Our target was a metal-sensitive transcriptional regulator: MTSSTKKTQDKTQLPRPNRDLLIKRLNRIVGQVSGITRMVEEEKYSGDILNQVAAARSALDALGLILLEQQTQDCIAQALKSGQGDEAAAQLMQVVKKVRG

We started from a 93-residue minibinder: SIIDLIRILSEILRAINAARSIFLDYLDGEGDLEEARRAFDDFNERMAAARGKLLQFKNSDDPEERSVFQNIFSIYEDQYRAVHELYAEVLAS

The site was largely helical. Target residues L65, L68, I76, L92, M93 and V96 offered a hydrophobic surface, with polar E69, T72 and Q73 among them and charged R28 and R100 also within reach. The binder met it with helices 1 and 3. Every complex here was modelled, and every binding outcome is a prediction rather than a measurement. We will compare each mutant of the binder with the best design so far, the incumbent.

The first mutant was I16Y+L24E, on helix 1, where I16 had grazed target L65, and L24 target R25 and R28. Predicted binding dropped sharply. The mutant could not be placed reliably on the target, so no contacts explained the loss, and the starting design stayed.

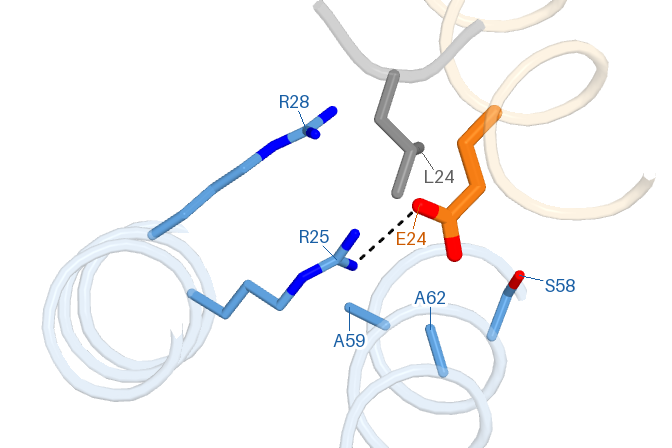
L24E near target R25, R28 and A62, with the old side chain gray, the new one orange and target residues blue. In every panel, a dashed line is a polar contact in that particular model; the text follows the consensus of the predictions, so the two can differ.

Next came R7F+L9S. Binder R7 had rested against target I76, and L9 against target T72. With this pair, modelled binding weakened greatly, and no dependable pose emerged. Serine may have left too little nonpolar surface at position 9, although the two mutations were not separated here.

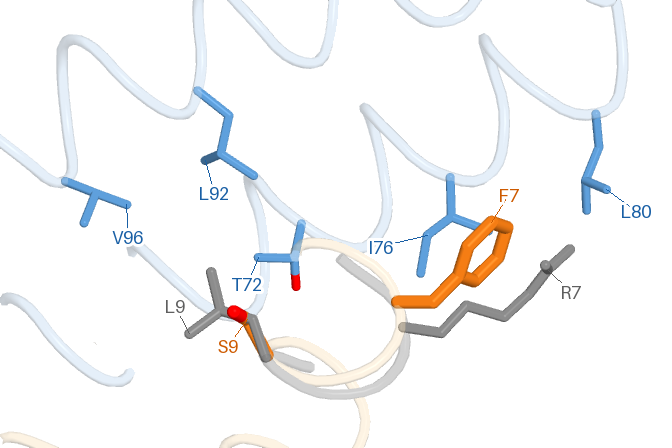
R7F+L9S with target T72, I76 and L92.

N17W replaced a helix 1 asparagine that touched target L65 and I66 and hydrogen-bonded to both E69 and the L65 backbone. In this binder, it reduced predicted binding severely. Tryptophan lay against target L21 and I66 but made neither hydrogen bond, and binder N71 lost target M93. Extra bulk apparently could not replace a small amide's polar contacts.

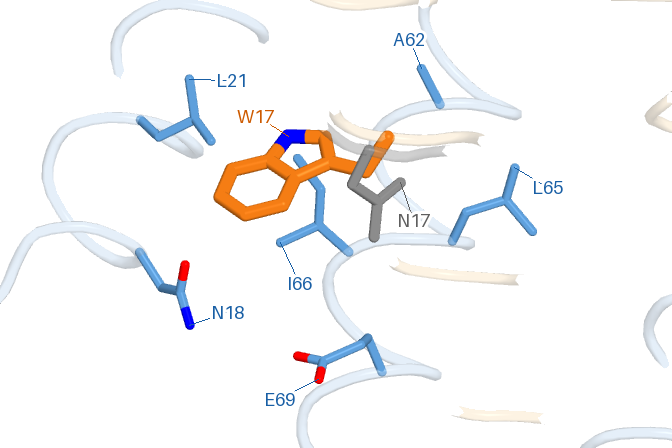
N17W among target L21, L65, I66 and E69.

R7F+E64S changed the arginine beside target I76 and a helix 3 glutamate with no consistent partner. The change helped predicted binding, and this mutant became the incumbent. F7 still met target I76, while S64 had no lasting contact. A phenyl ring plausibly suited isoleucine better than a charged side chain did, but removing the glutamate may also have mattered.

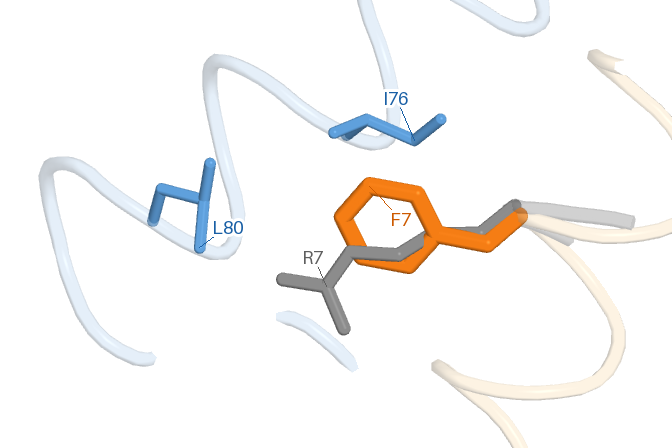
R7F beside target I76 and L80.

L9N+L13W altered two helix 1 leucines, the first against target T72, the second against target L68 and E69. Carrying both, the binder was predicted to interact far more weakly than the incumbent. Its placement was uncertain. A polar amide among hydrophobic neighbours, an oversized indole, or both could have been responsible.

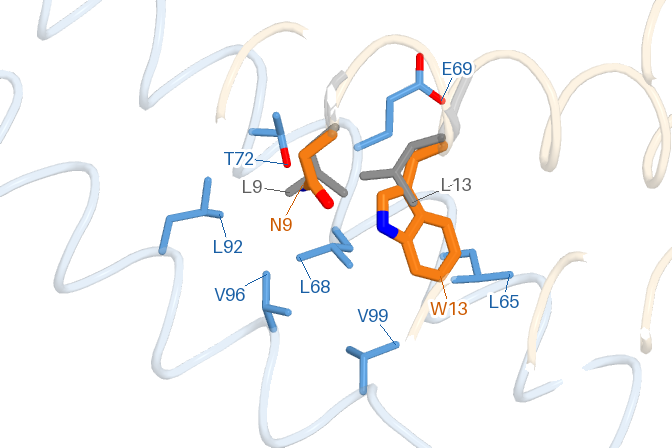
L9N+L13W laid onto the earlier design's pose, with target L68, E69 and T72.

L9Q+N17M took away the leucine on target T72 and the asparagine bonded to target L65 and E69. Binding fell, according to the model. Q9 hydrogen-bonded to target T72, and binder S10 and R20 gained bonds too, but M17 merely leaned on target E69. The new bonds probably did not repay the loss of the asparagine's bonds and the leucine's packing.

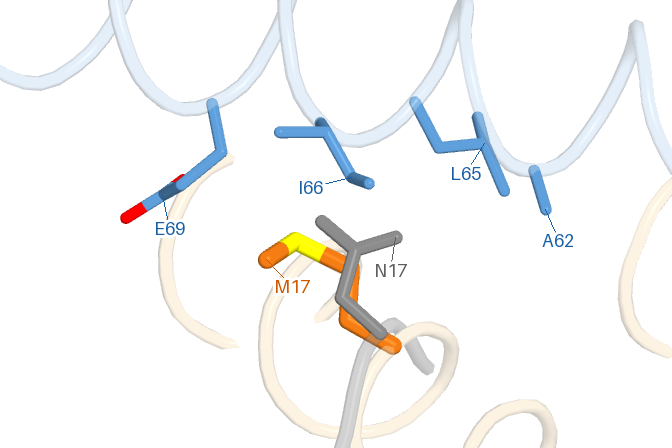
N17M with target L65, I66 and E69.

I6L moved a branch point in a helix 1 side chain that touched target I76 and L92. With I6L, predicted binding improved, and it joined R7F+E64S in the incumbent. Leucine contacted target C75, I76 and A89. Nearby, binder I2 gained target G85 and D86, and binder I3 gained target L80. The different shape seemingly let the start of the helix settle more closely.

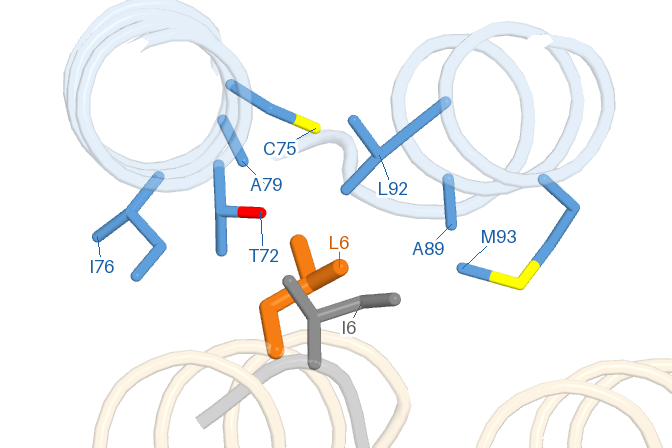
I6L among target C75, I76, A89 and L92.

One turn along, S10L replaced a serine hydrogen-bonded to target Q73. In this binder, it did not appreciably alter computed binding, and the incumbent stayed. Leucine lay across target T72, Q73 and I76, so the added packing may have roughly balanced the lost bond.

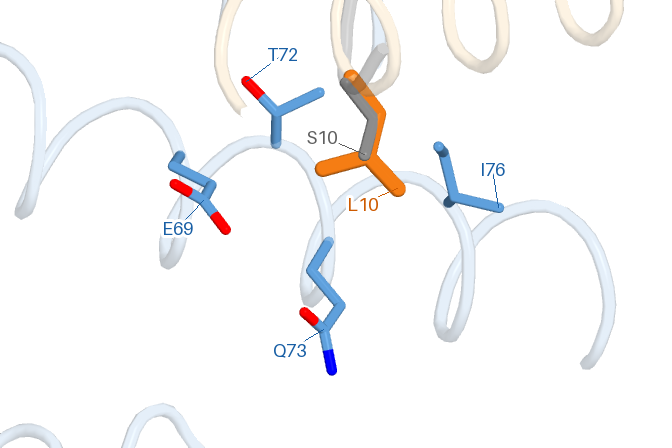
S10L with target T72, Q73 and I76.

L9T+D28Q changed the leucine on target T72 and, late in helix 1, an aspartate salt-bridged to target R28. The pair was about neutral for predicted binding and was not kept. T9 still touched target T72, and Q28 hydrogen-bonded to target R28, though binder I3 lost target L80 and binder D78 lost its bridge to target R100. Each replacement presumably preserved enough of the old role.

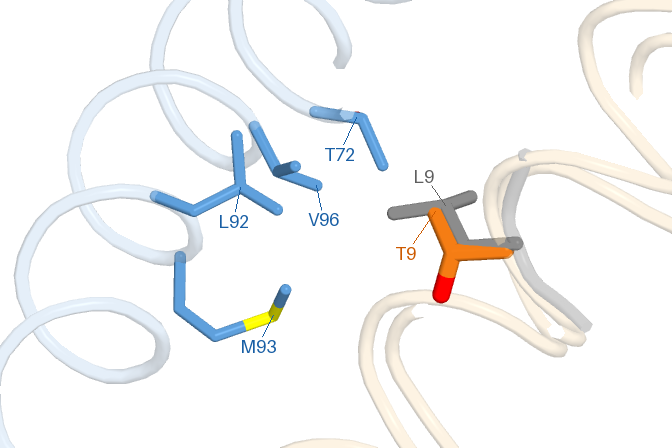
L9T near target T72, L92 and V96.

L6F+V68F put rings on both contacting helices. Binder L6 had met target C75, I76 and A89, and binder V68 had met target M93. The expected interaction was much weaker than the incumbent's, with no trustworthy pose. One or both rings may have been too large for a surface already closely fitted.

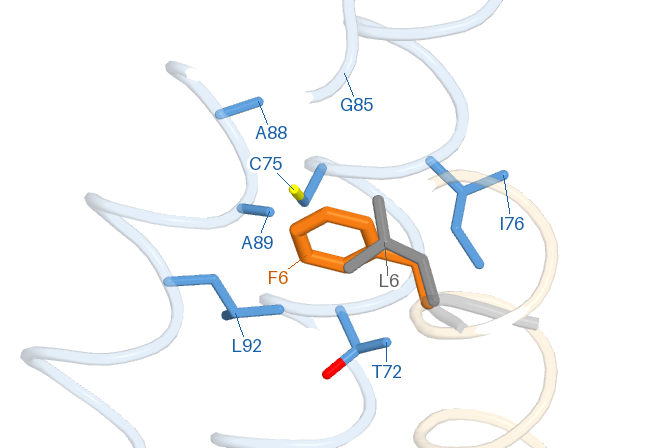
L6F laid onto the earlier design's pose, near target C75, I76 and A89.

S10A removed the hydroxyl that bonded to target Q73. Binding held steady in the model, leaving the incumbent in place. Alanine only brushed target T72, Q73 and I76. Since it offered little in return, the serine's hydrogen bond was probably worth little too.

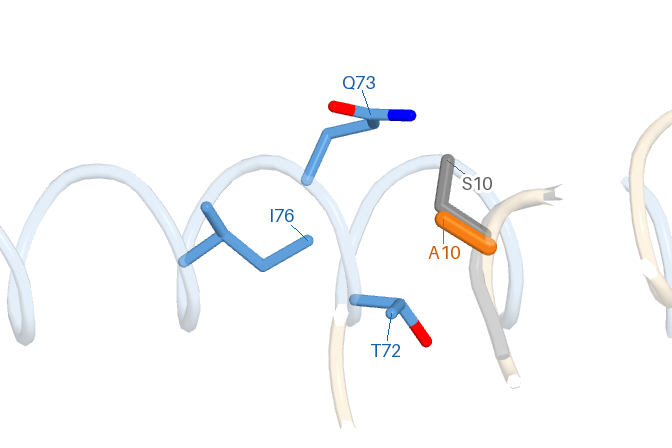
S10A facing target T72, Q73 and I76.

In L13F+I16L, the old L13 had sat against target L68 and E69, while I16 had skimmed target L65. With these mutations, predicted binding weakened. F13 additionally reached target L65 and T72, and L16 remained marginal, but binder V68 lost target M93. A larger residue on helix 1 may have gained contacts at the expense of helix 3.

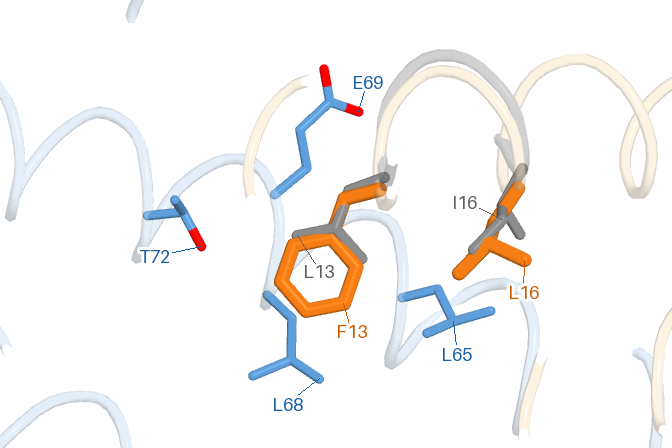
L13F+I16L with target L65, L68, E69 and T72.

E45R reversed a charge on helix 2, where the glutamate had no regular target partner. In this binder, it left modelled binding essentially unchanged and was not adopted. Arginine found no partner either, as one might expect away from the interface.

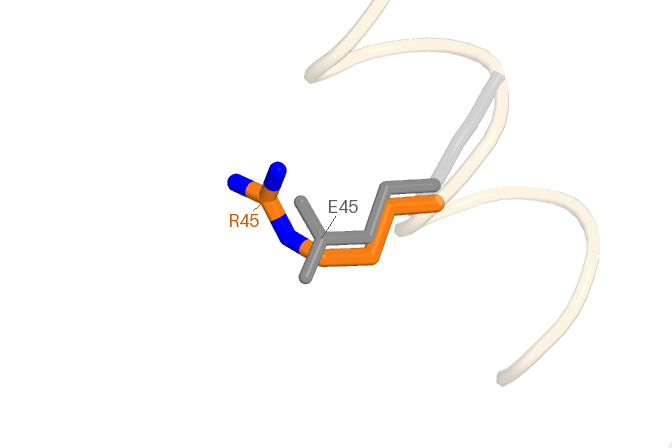
E45R, with no target residue close enough to draw.

D28P replaced the aspartate paired with target R28. The change was roughly neutral for predicted binding, so the incumbent stood. Proline scarcely reached that arginine. Meanwhile, target R25 lost a hydrogen bond from binder S21 but gained packing from L24 and a salt bridge from D25. This end of the interface seemed able to trade one charge pair for another.

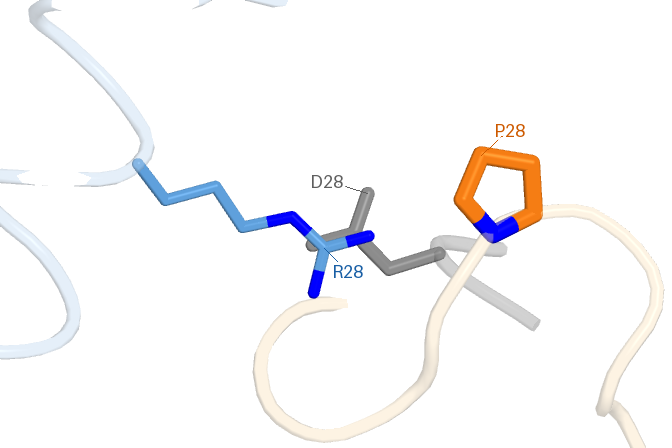
D28P beside target R28.

L9Y+I75W enlarged the leucine on target T72 and a helix 3 isoleucine on target V96. Carrying them, the binder formed a far weaker computed interaction than the incumbent. Y9 spread over target L68, T72, L92 and V96, and W75 kept target V96. However, binder L6, R14 and V68 lost target C75, E69 and M93, respectively. Two big rings in the same area may have wedged their neighbours away.

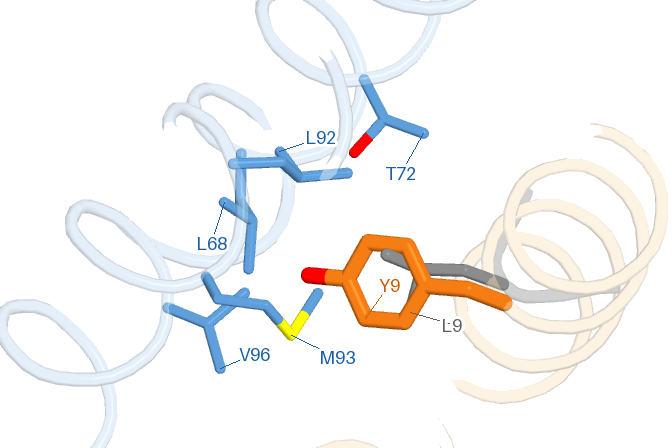
L9Y among target L68, T72, L92 and V96.

L13Y+L24W exchanged the leucine against target L68 and E69 and another lightly touching target R25 and A62. Binding dropped steeply, by the model's account. Y13 added target L65, and W24 covered target R25, A59 and A62, but binder R20, S21 and V68 each lost a contact. The separation of binder V68 from target M93 echoed the L13F mutant, suggesting that rings at position 13 disturbed the fit, though W24 could have shared the blame.

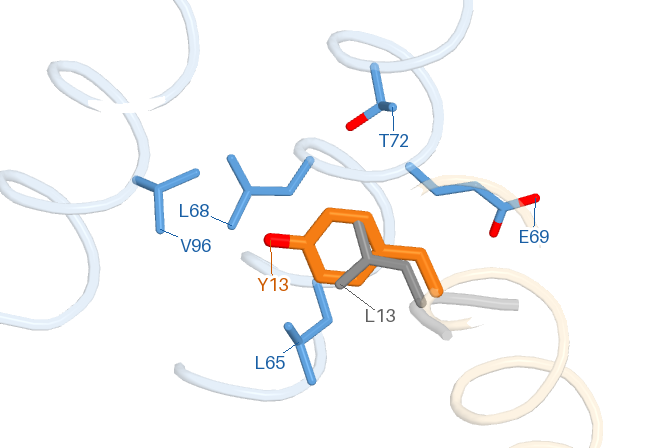
L13Y with target L65, L68 and E69.

S10L+I75F changed the serine bonded to target Q73 and the isoleucine on target V96. With both, predicted binding improved, making this the incumbent. L10 again covered target T72, Q73 and I76, while F75 spanned target L65, L68 and V96. Binder S74 and D78 gave up their polar links to target R100. Because S10L alone had been neutral, the gain likely came from the ring bridging hydrophobic residues, perhaps with help from L10.

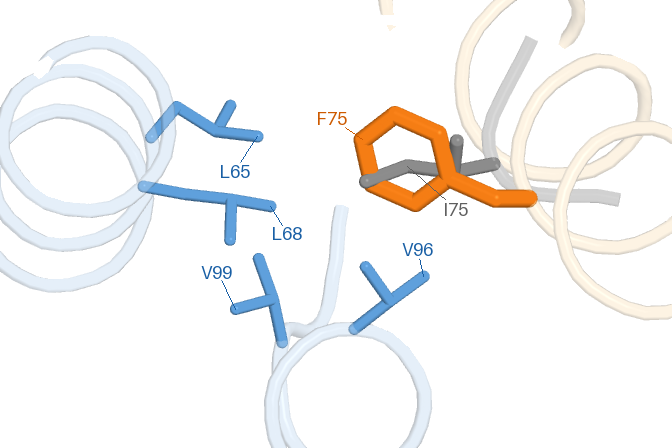
I75F among target L65, L68, V96 and V99.

A48N+S64A involved a helix 2 alanine without a stable target contact and a helix 3 serine that just reached target D86. In this binder, the pair made no real difference to expected binding and was set aside. Neither new residue engaged the target, which probably explained the indifference.

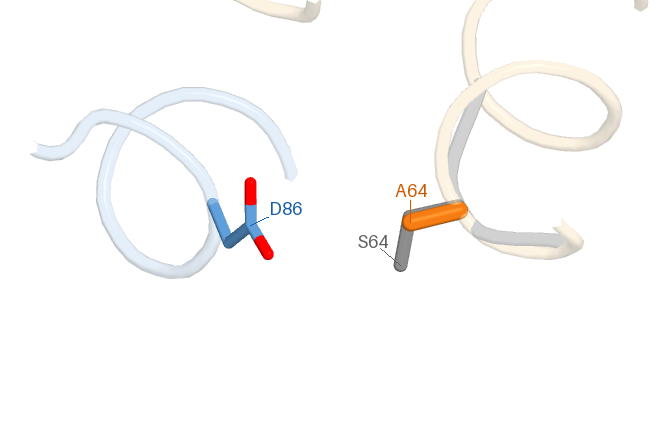
S64A near target D86.

L6S+I72F replaced the leucine against target C75, I76 and A89 and a helix 3 isoleucine against target M93. The change hurt predicted binding. S6 retained only target I76, F72 shifted to target L92, and binder I3 lost target A79. Some contacts appeared elsewhere, but apparently too little to offset the shrunken side chain at 6, the redirected one at 72, or both.

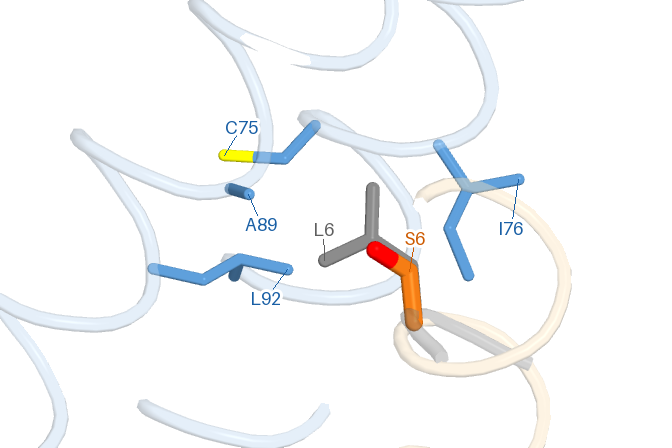
L6S with target C75, I76, A89 and L92.

The best design overall therefore carried I6L+R7F+S10L+E64S+I75F. Its interface was modelled with confidence, and its predicted binding was far better than the start's. Its sequence was: SIIDLLFILLEILRAINAARSIFLDYLDGEGDLEEARRAFDDFNERMAAARGKLLQFKNSDDPSERSVFQNIFSFYEDQYRAVHELYAEVLAS

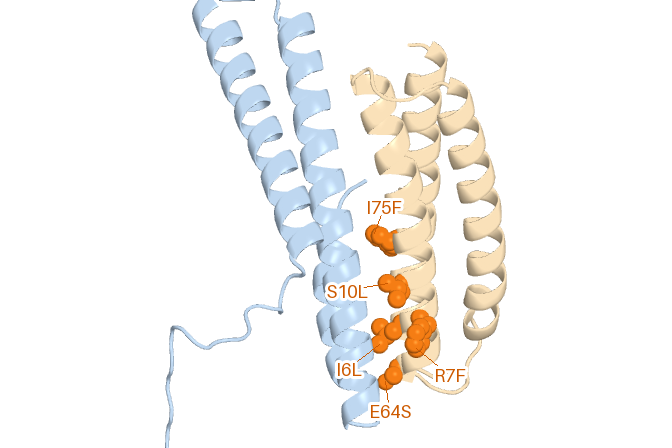
The whole final complex, with the target pale blue, the binder pale orange and side chains that differ from the start as orange spheres.

So what did this target want from a binder? On helix 1, the predictions favored well-fitted hydrophobic side chains: leucine at 6 against target C75, I76 and A89, phenylalanine at 7 against target I76, and leucines at 9 and 13 against target T72 and L68. Threonine also seemed acceptable at 9, and position 10 took serine, alanine or leucine. At 17 they favored asparagine, hydrogen-bonded to target E69 and the L65 backbone. On helix 3, they favored phenylalanine at 75 across target L65, L68 and V96, with binder V68 and I72 resting on target M93. The salt bridge from position 28 appeared negotiable, as did the helix 2 positions tried.

The predictions argued against replacing binder N17 with a large hydrophobic residue. On the less direct evidence of paired mutations, they also disfavored rings at 6, 9 and 13, serine at 6 or 9, and amides at 9. Above all, they warned against bulk that won contacts for one side chain while costing its neighbours theirs.